Sequence changes in a minibinder against phosphoglycolate phosphatase

The target was a bacterial phosphoglycolate phosphatase.

Target sequence: MKVYDSYLFDADGTLFDTVDLICTCFDYISQKYANITVDRATIISGIGAPLRSQLITHLGPELDHEVILSDYLHYQLSIMEDKITPFPHVTETLAALKNAGKKLAVVTSRRRLSLDKILDATDTAKYFDVLITPEDTLKHKPEPEPALKAMALLGADRSSTVFTGDAHYDICSGASAGVDTIFVNWSHIERSSLPVQPTWAIDSLTELTLGLE

Starting minibinder: MKNIVIAFEPKVIGENDKDITYELEFYYEVPVDLEDIADIVEEYDSIELEPVFPDSFNDFSFILYVHVKVPKDKVDEVDELFEELKEFLEELN

All structures and binding effects here are computed predictions, not experimental measurements.

The first mutant combined Y27M and Y65W, with the starting design as the reference. Binder Y27 lay against target L51, L69 and L73, and binder Y65 against target R111. The calculation strongly disfavored the pair. No reliable binding pose emerged, so the damage could have come from removing one ring, enlarging the other, or both.

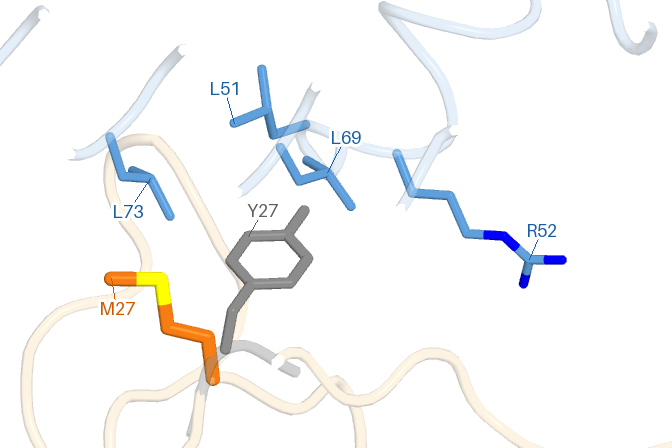
Y27M near target L51, R52, L69 and L73, with the old side chain gray, the new one orange and target residues blue. These views use one predicted model apiece and draw its polar contacts as dashes; some don't hold up in repeat predictions, and the text doesn't count them.

E23A and D55S replaced two acidic strand residues. E23 formed a salt bridge with target R111, while D55 touched target R110 and R111. This mutant ranked far worse. Its placement was uncertain, plausibly because two negative charges had been removed beside a pair of arginines.

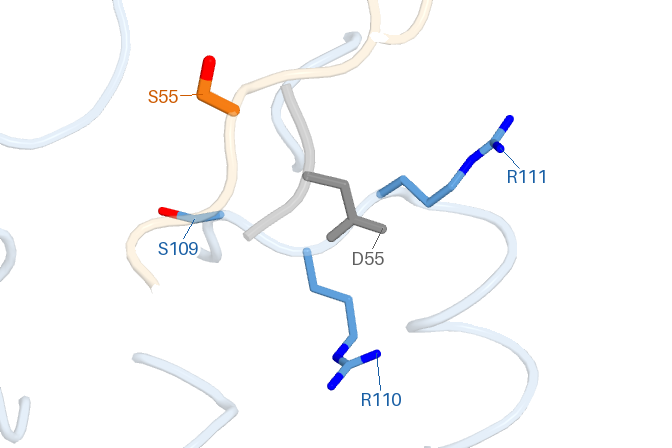
D55S, laid onto the earlier pose, near target S109, R110 and R111.

Next came E25D, at a position without steady target contact, and Y27I, at the tyrosine facing the target's three leucines. The pair was predicted to destabilize the complex greatly and gave no dependable pose. Isoleucine may cover that patch less well than a flat ring, though aspartate could also have weakened the binder's strand.

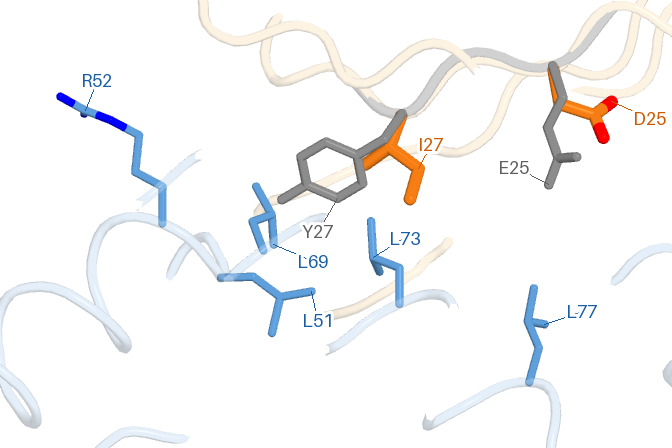
Y27I and E25D, laid onto the earlier pose, near target L51, R52, L69, L73 and L77.

S56Q changed a strand residue whose backbone hydrogen-bonded to that of target S109, and D59F a loop residue resting on target Y169. The calculation favored this mutant, which became the reference. Q56 kept the backbone pairing and added packing and another hydrogen bond to S109. F59 reached target G48, A167, H188 and I189, with a backbone hydrogen bond to Y169. A ring probably suited this largely nonpolar site better than a carboxylate, but either replacement could have contributed.

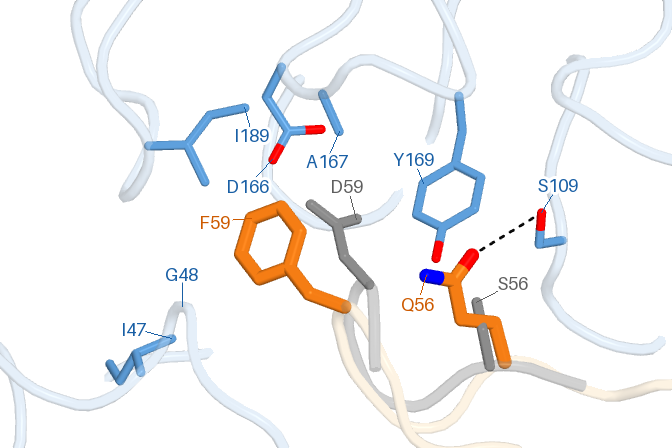
D59F and S56Q near target G48, S109, A167, Y169 and I189.

F59Y added a hydroxyl to that ring, and I63P altered a strand residue touching target L77. Together they ranked much worse, and the binder could not be placed with confidence. Proline lacks the backbone NH used in strand pairing, so it may have disrupted the sheet regardless of the tyrosine.

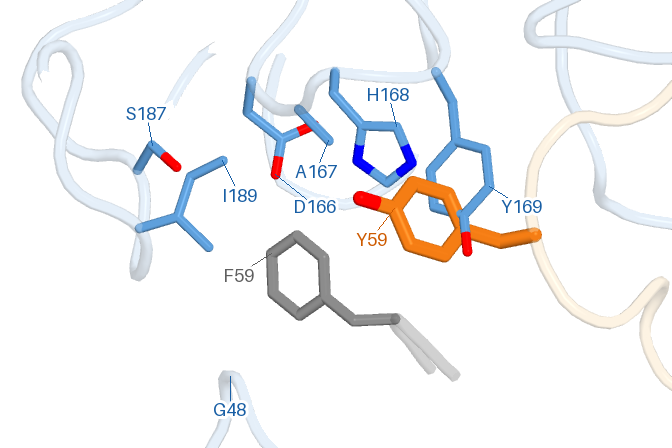
F59Y, laid onto the earlier pose, near target G48, A167, Y169 and I189.

K2P and Y27F followed. The backbone of K2 hydrogen-bonded to target R52, and Y27 by now touched only target L69 and L73. The pair was predicted to stabilize the complex and was carried forward. P2 preserved the hydrogen bond, F27 regained target L51, and binder F62 picked up target Y169. A ring without a polar hydroxyl seemed a natural match for three leucines, although the proline's share was not separated.

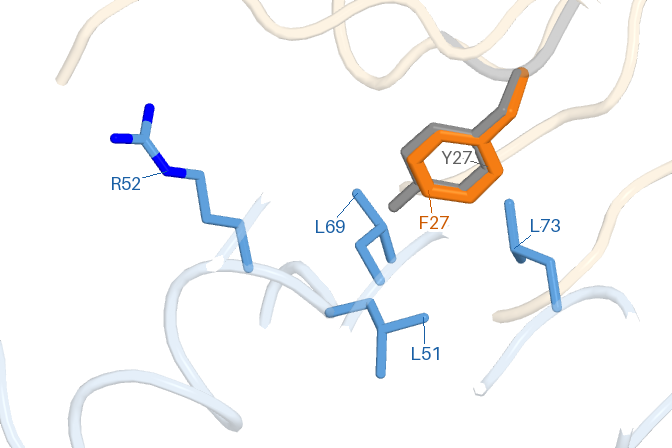
Y27F near target L51, R52, L69 and L73.

In the next mutant, I4P replaced a loop residue packed against target R52, and N58Q lengthened one that only grazed target A49, L51 and Q54. It was heavily disfavored by the calculation. Q58 reached target I22 and hydrogen-bonded to Y72, and P4 still touched R52, but binder M1 lost R52 and binder I6 lost target S70 and L73. Those losses suggested that the proline had displaced the N-terminal segment.

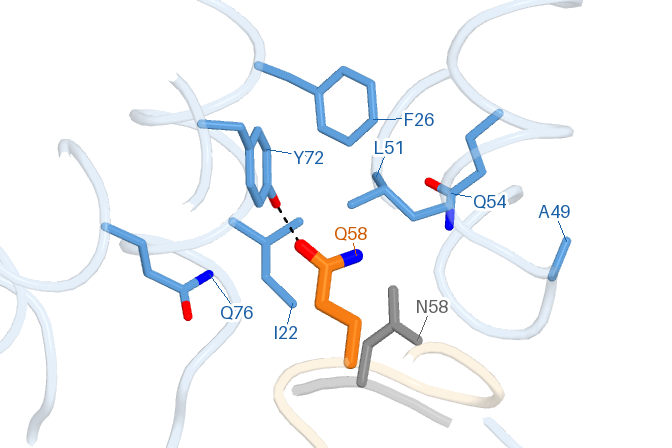
N58Q near target I22, A49, L51, Q54 and Y72.

E29N was paired with F57L. E29 touched target P50 and L51 and hydrogen-bonded to the L51 backbone, while F57 spanned target L51, Y72, L73, Q76 and L77. The mutant ranked far below the reference. No trustworthy pose was available to show whether the shorter, neutral asparagine or the leucine was responsible.

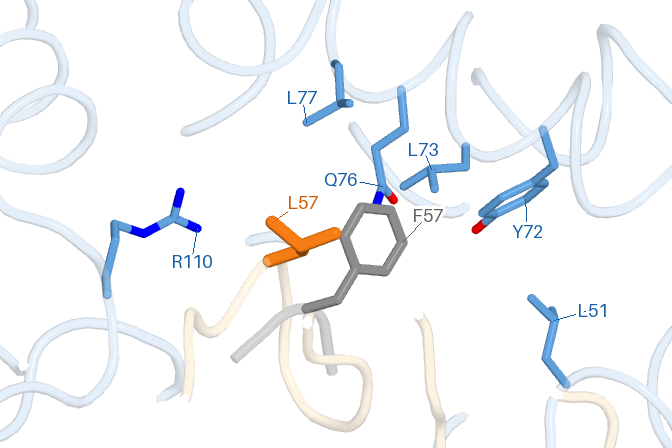
F57L near target L51, Y72, L73, Q76 and L77.

F57T revisited that loop ring, together with F53W at a strand residue lying on target R111, P134 and E135. A large destabilization of the complex was predicted. The pose was again unresolved. Tryptophan may have been too bulky for its site, or threonine too polar beside the target's leucines.

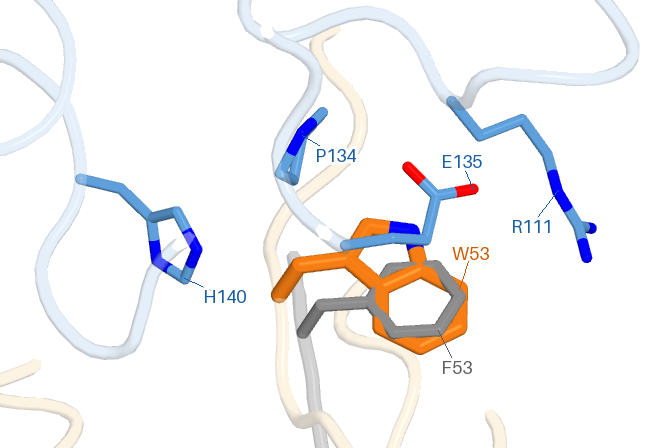
F53W near target R111, P134, E135 and H140.

D55E lengthened the acid that touched target R111 and hydrogen-bonded to its backbone, and E91K reversed a charge on a helix with no steady target contact. The ranking was essentially unchanged, so neither was kept. E55 held the same contacts and added target R110, while K91 stayed clear of the interface. Small gains and losses elsewhere may have cancelled.

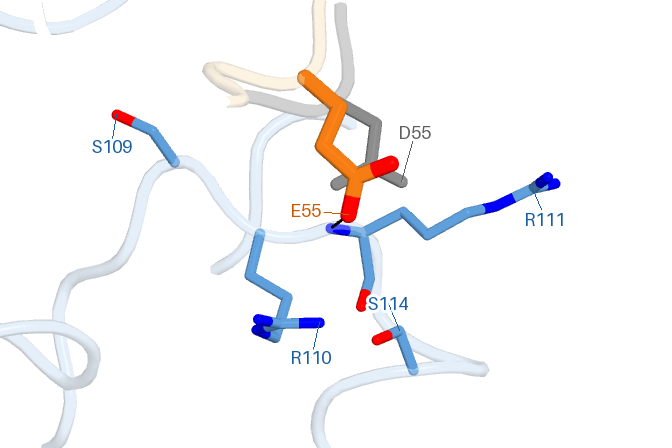
D55E near target S109, R110, R111 and S114.

Q56H and F60V changed the glutamine bonded to target S109 and the ring covering target G48, A49 and P50. The calculation came down strongly against them and produced no reliable pose. Valine probably could not cover that shallow loop as a ring did, and histidine may not have reproduced glutamine's hydrogen bonding.

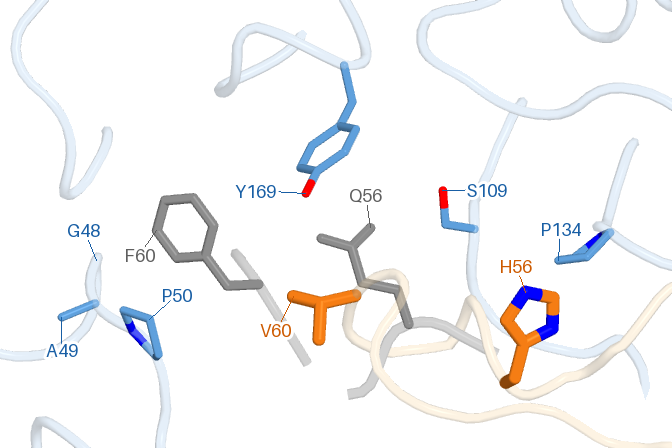
F60V and Q56H, laid onto the earlier pose, near target G48, A49, P50 and S109.

F59R replaced the ring contacting target G48, A167 and I189, and S61A a serine that just brushed target L51. This mutant ranked far worse, with no settled placement. A charged group in the mostly nonpolar site was the likelier cause, though the serine's hydroxyl was lost too.

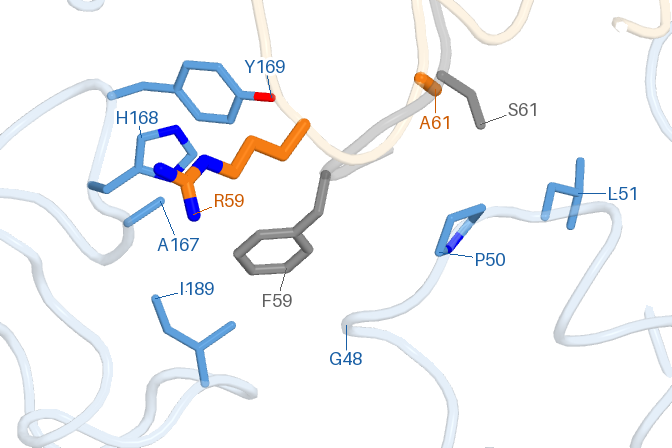
F59R and S61A, laid onto the earlier pose, near target G48, L51, A167 and I189.

D55E, at the aspartate against target R111, was then combined with P51Q, at a binder strand position without steady target contact. The pair was predicted to stabilize the complex and became the reference. E55 again added target R110, while Q51 packed against target E135 and hydrogen-bonded to its backbone. Since D55E had made little difference alongside E91K, the gain probably came from Q51, through its new contact or a more regular strand.

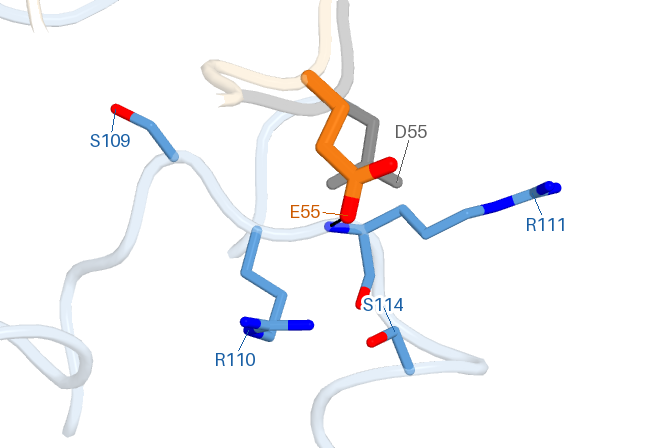
D55E beside target S109, R110, R111 and S114.

E23Q neutralized the salt-bridge partner of target R111, and E29Y replaced the glutamate that touched target P50 and bonded to the L51 backbone. The calculation disfavored this mutant by a wide margin. Q23 kept only marginal contact with R111, and Y29 bonded to the target's R52 backbone instead. Binder E55 formed a salt bridge with R111, but this apparently did not make up for the losses, which included binder F27's contact with target L51.

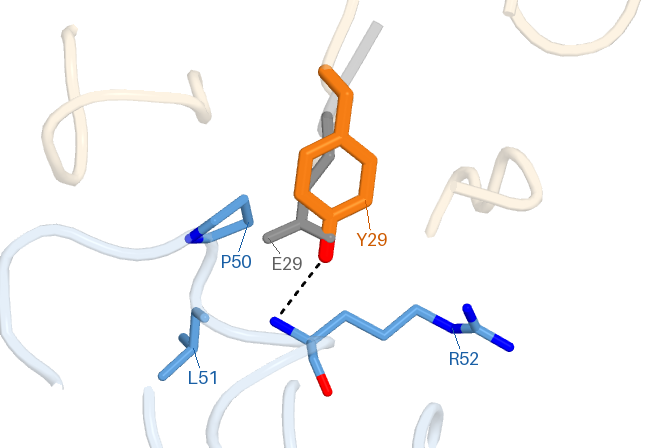
E29Y near target P50, L51 and R52.

E55Y and F57D changed the acid beside target R110 and R111 and the ring on target L51, Y72, L73 and Q76. They ranked much worse. Y55 hydrogen-bonded to target D12 and R110 but left R111. D57 gave up the ring's contacts and sat close to target D12, where repulsion between like charges was a likely penalty.

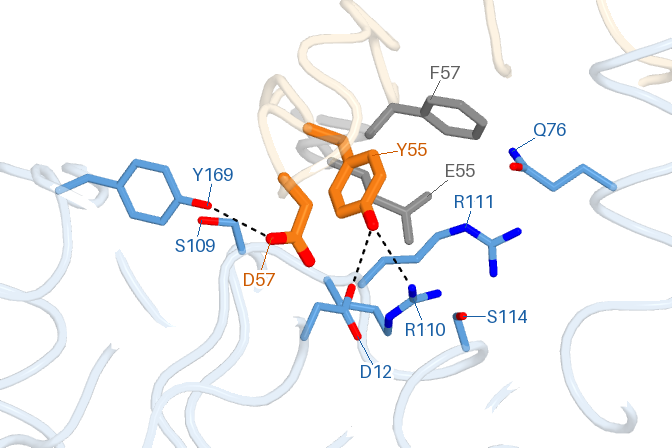
E55Y and F57D near target D12, Q76, S109, R110 and R111.

F57V altered the same ring, together with N58Q at the asparagine hydrogen-bonded to the target's A49 backbone. This combination was favored by the calculation and carried forward. V57 touched only target L73, while Q58 hydrogen-bonded to target Q54 and Y72. The smaller, still nonpolar valine may have made room for glutamine. The result also pointed to I4P as the problem in the earlier N58Q mutant.

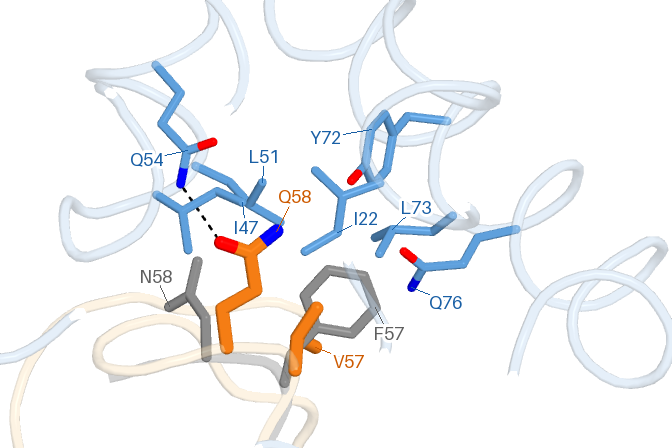
N58Q and F57V near target L51, Q54, Y72, L73 and Q76.

I4T and Q56P replaced the isoleucine on target R52, E66 and L69 and the glutamine that bonded to target S109 and touched Y169. The complex was predicted to be greatly destabilized. T4 hydrogen-bonded to R52 but lost E66 and L69, and binder P2 lost its bond to R52. P56, lacking both a backbone NH and a side-chain amide, made no hydrogen bonds to S109. Both sites had plausibly suffered.

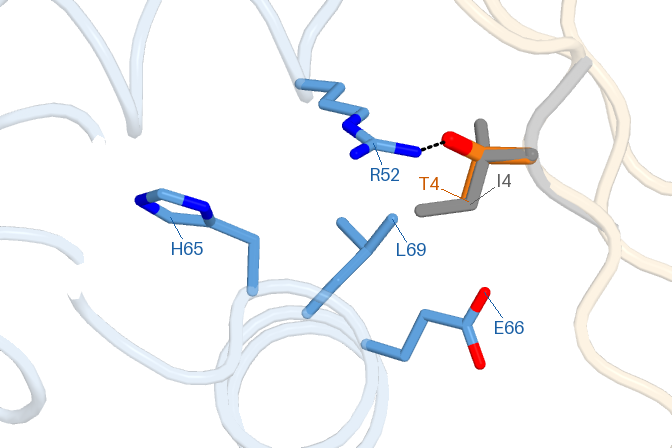
I4T near target R52, H65, E66 and L69.

The best design overall carried K2P, Y27F, P51Q, D55E, S56Q, F57V, N58Q and D59F. It ranked far better than the start, with a confidently predicted interface.

Final minibinder: MPNIVIAFEPKVIGENDKDITYELEFFYEVPVDLEDIADIVEEYDSIELEQVFPEQVQFFSFILYVHVKVPKDKVDEVDELFEELKEFLEELN

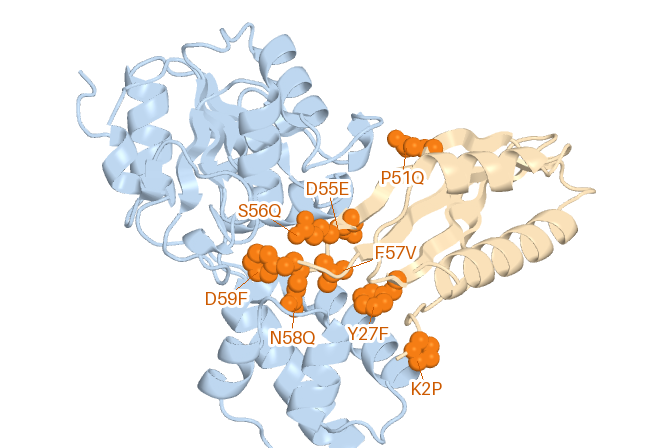
The final complex, with the target pale blue, the binder pale orange and side chains differing from the start as orange spheres.

Since replacements came in pairs, the preferences at single positions remain inferences. The predictions favored phenylalanine at binder 27 against target L51, L69 and L73, at 59 against target G48, A167 and I189, at 60 over the target's G48 to P50 loop, and at 53 against target P134 and E135. They favored isoleucine at binder 4 and acids at 23 and 55 beside target R111, with glutamate kept at 29 near the target's L51 backbone. Glutamines at binder 51, 56 and 58 supplied hydrogen bonds to target E135, S109, and Q54 and Y72, respectively. A small nonpolar residue served at 57 when paired with Q58.

The predictions argued against mutants that removed the acids facing target R111, dropped the ring at binder 27 or 60, put arginine at 59, or brought a negative charge near target D12. Proline was accepted at binder 2, but every mutant placing it at 4, 56 or 63 was strongly disfavored.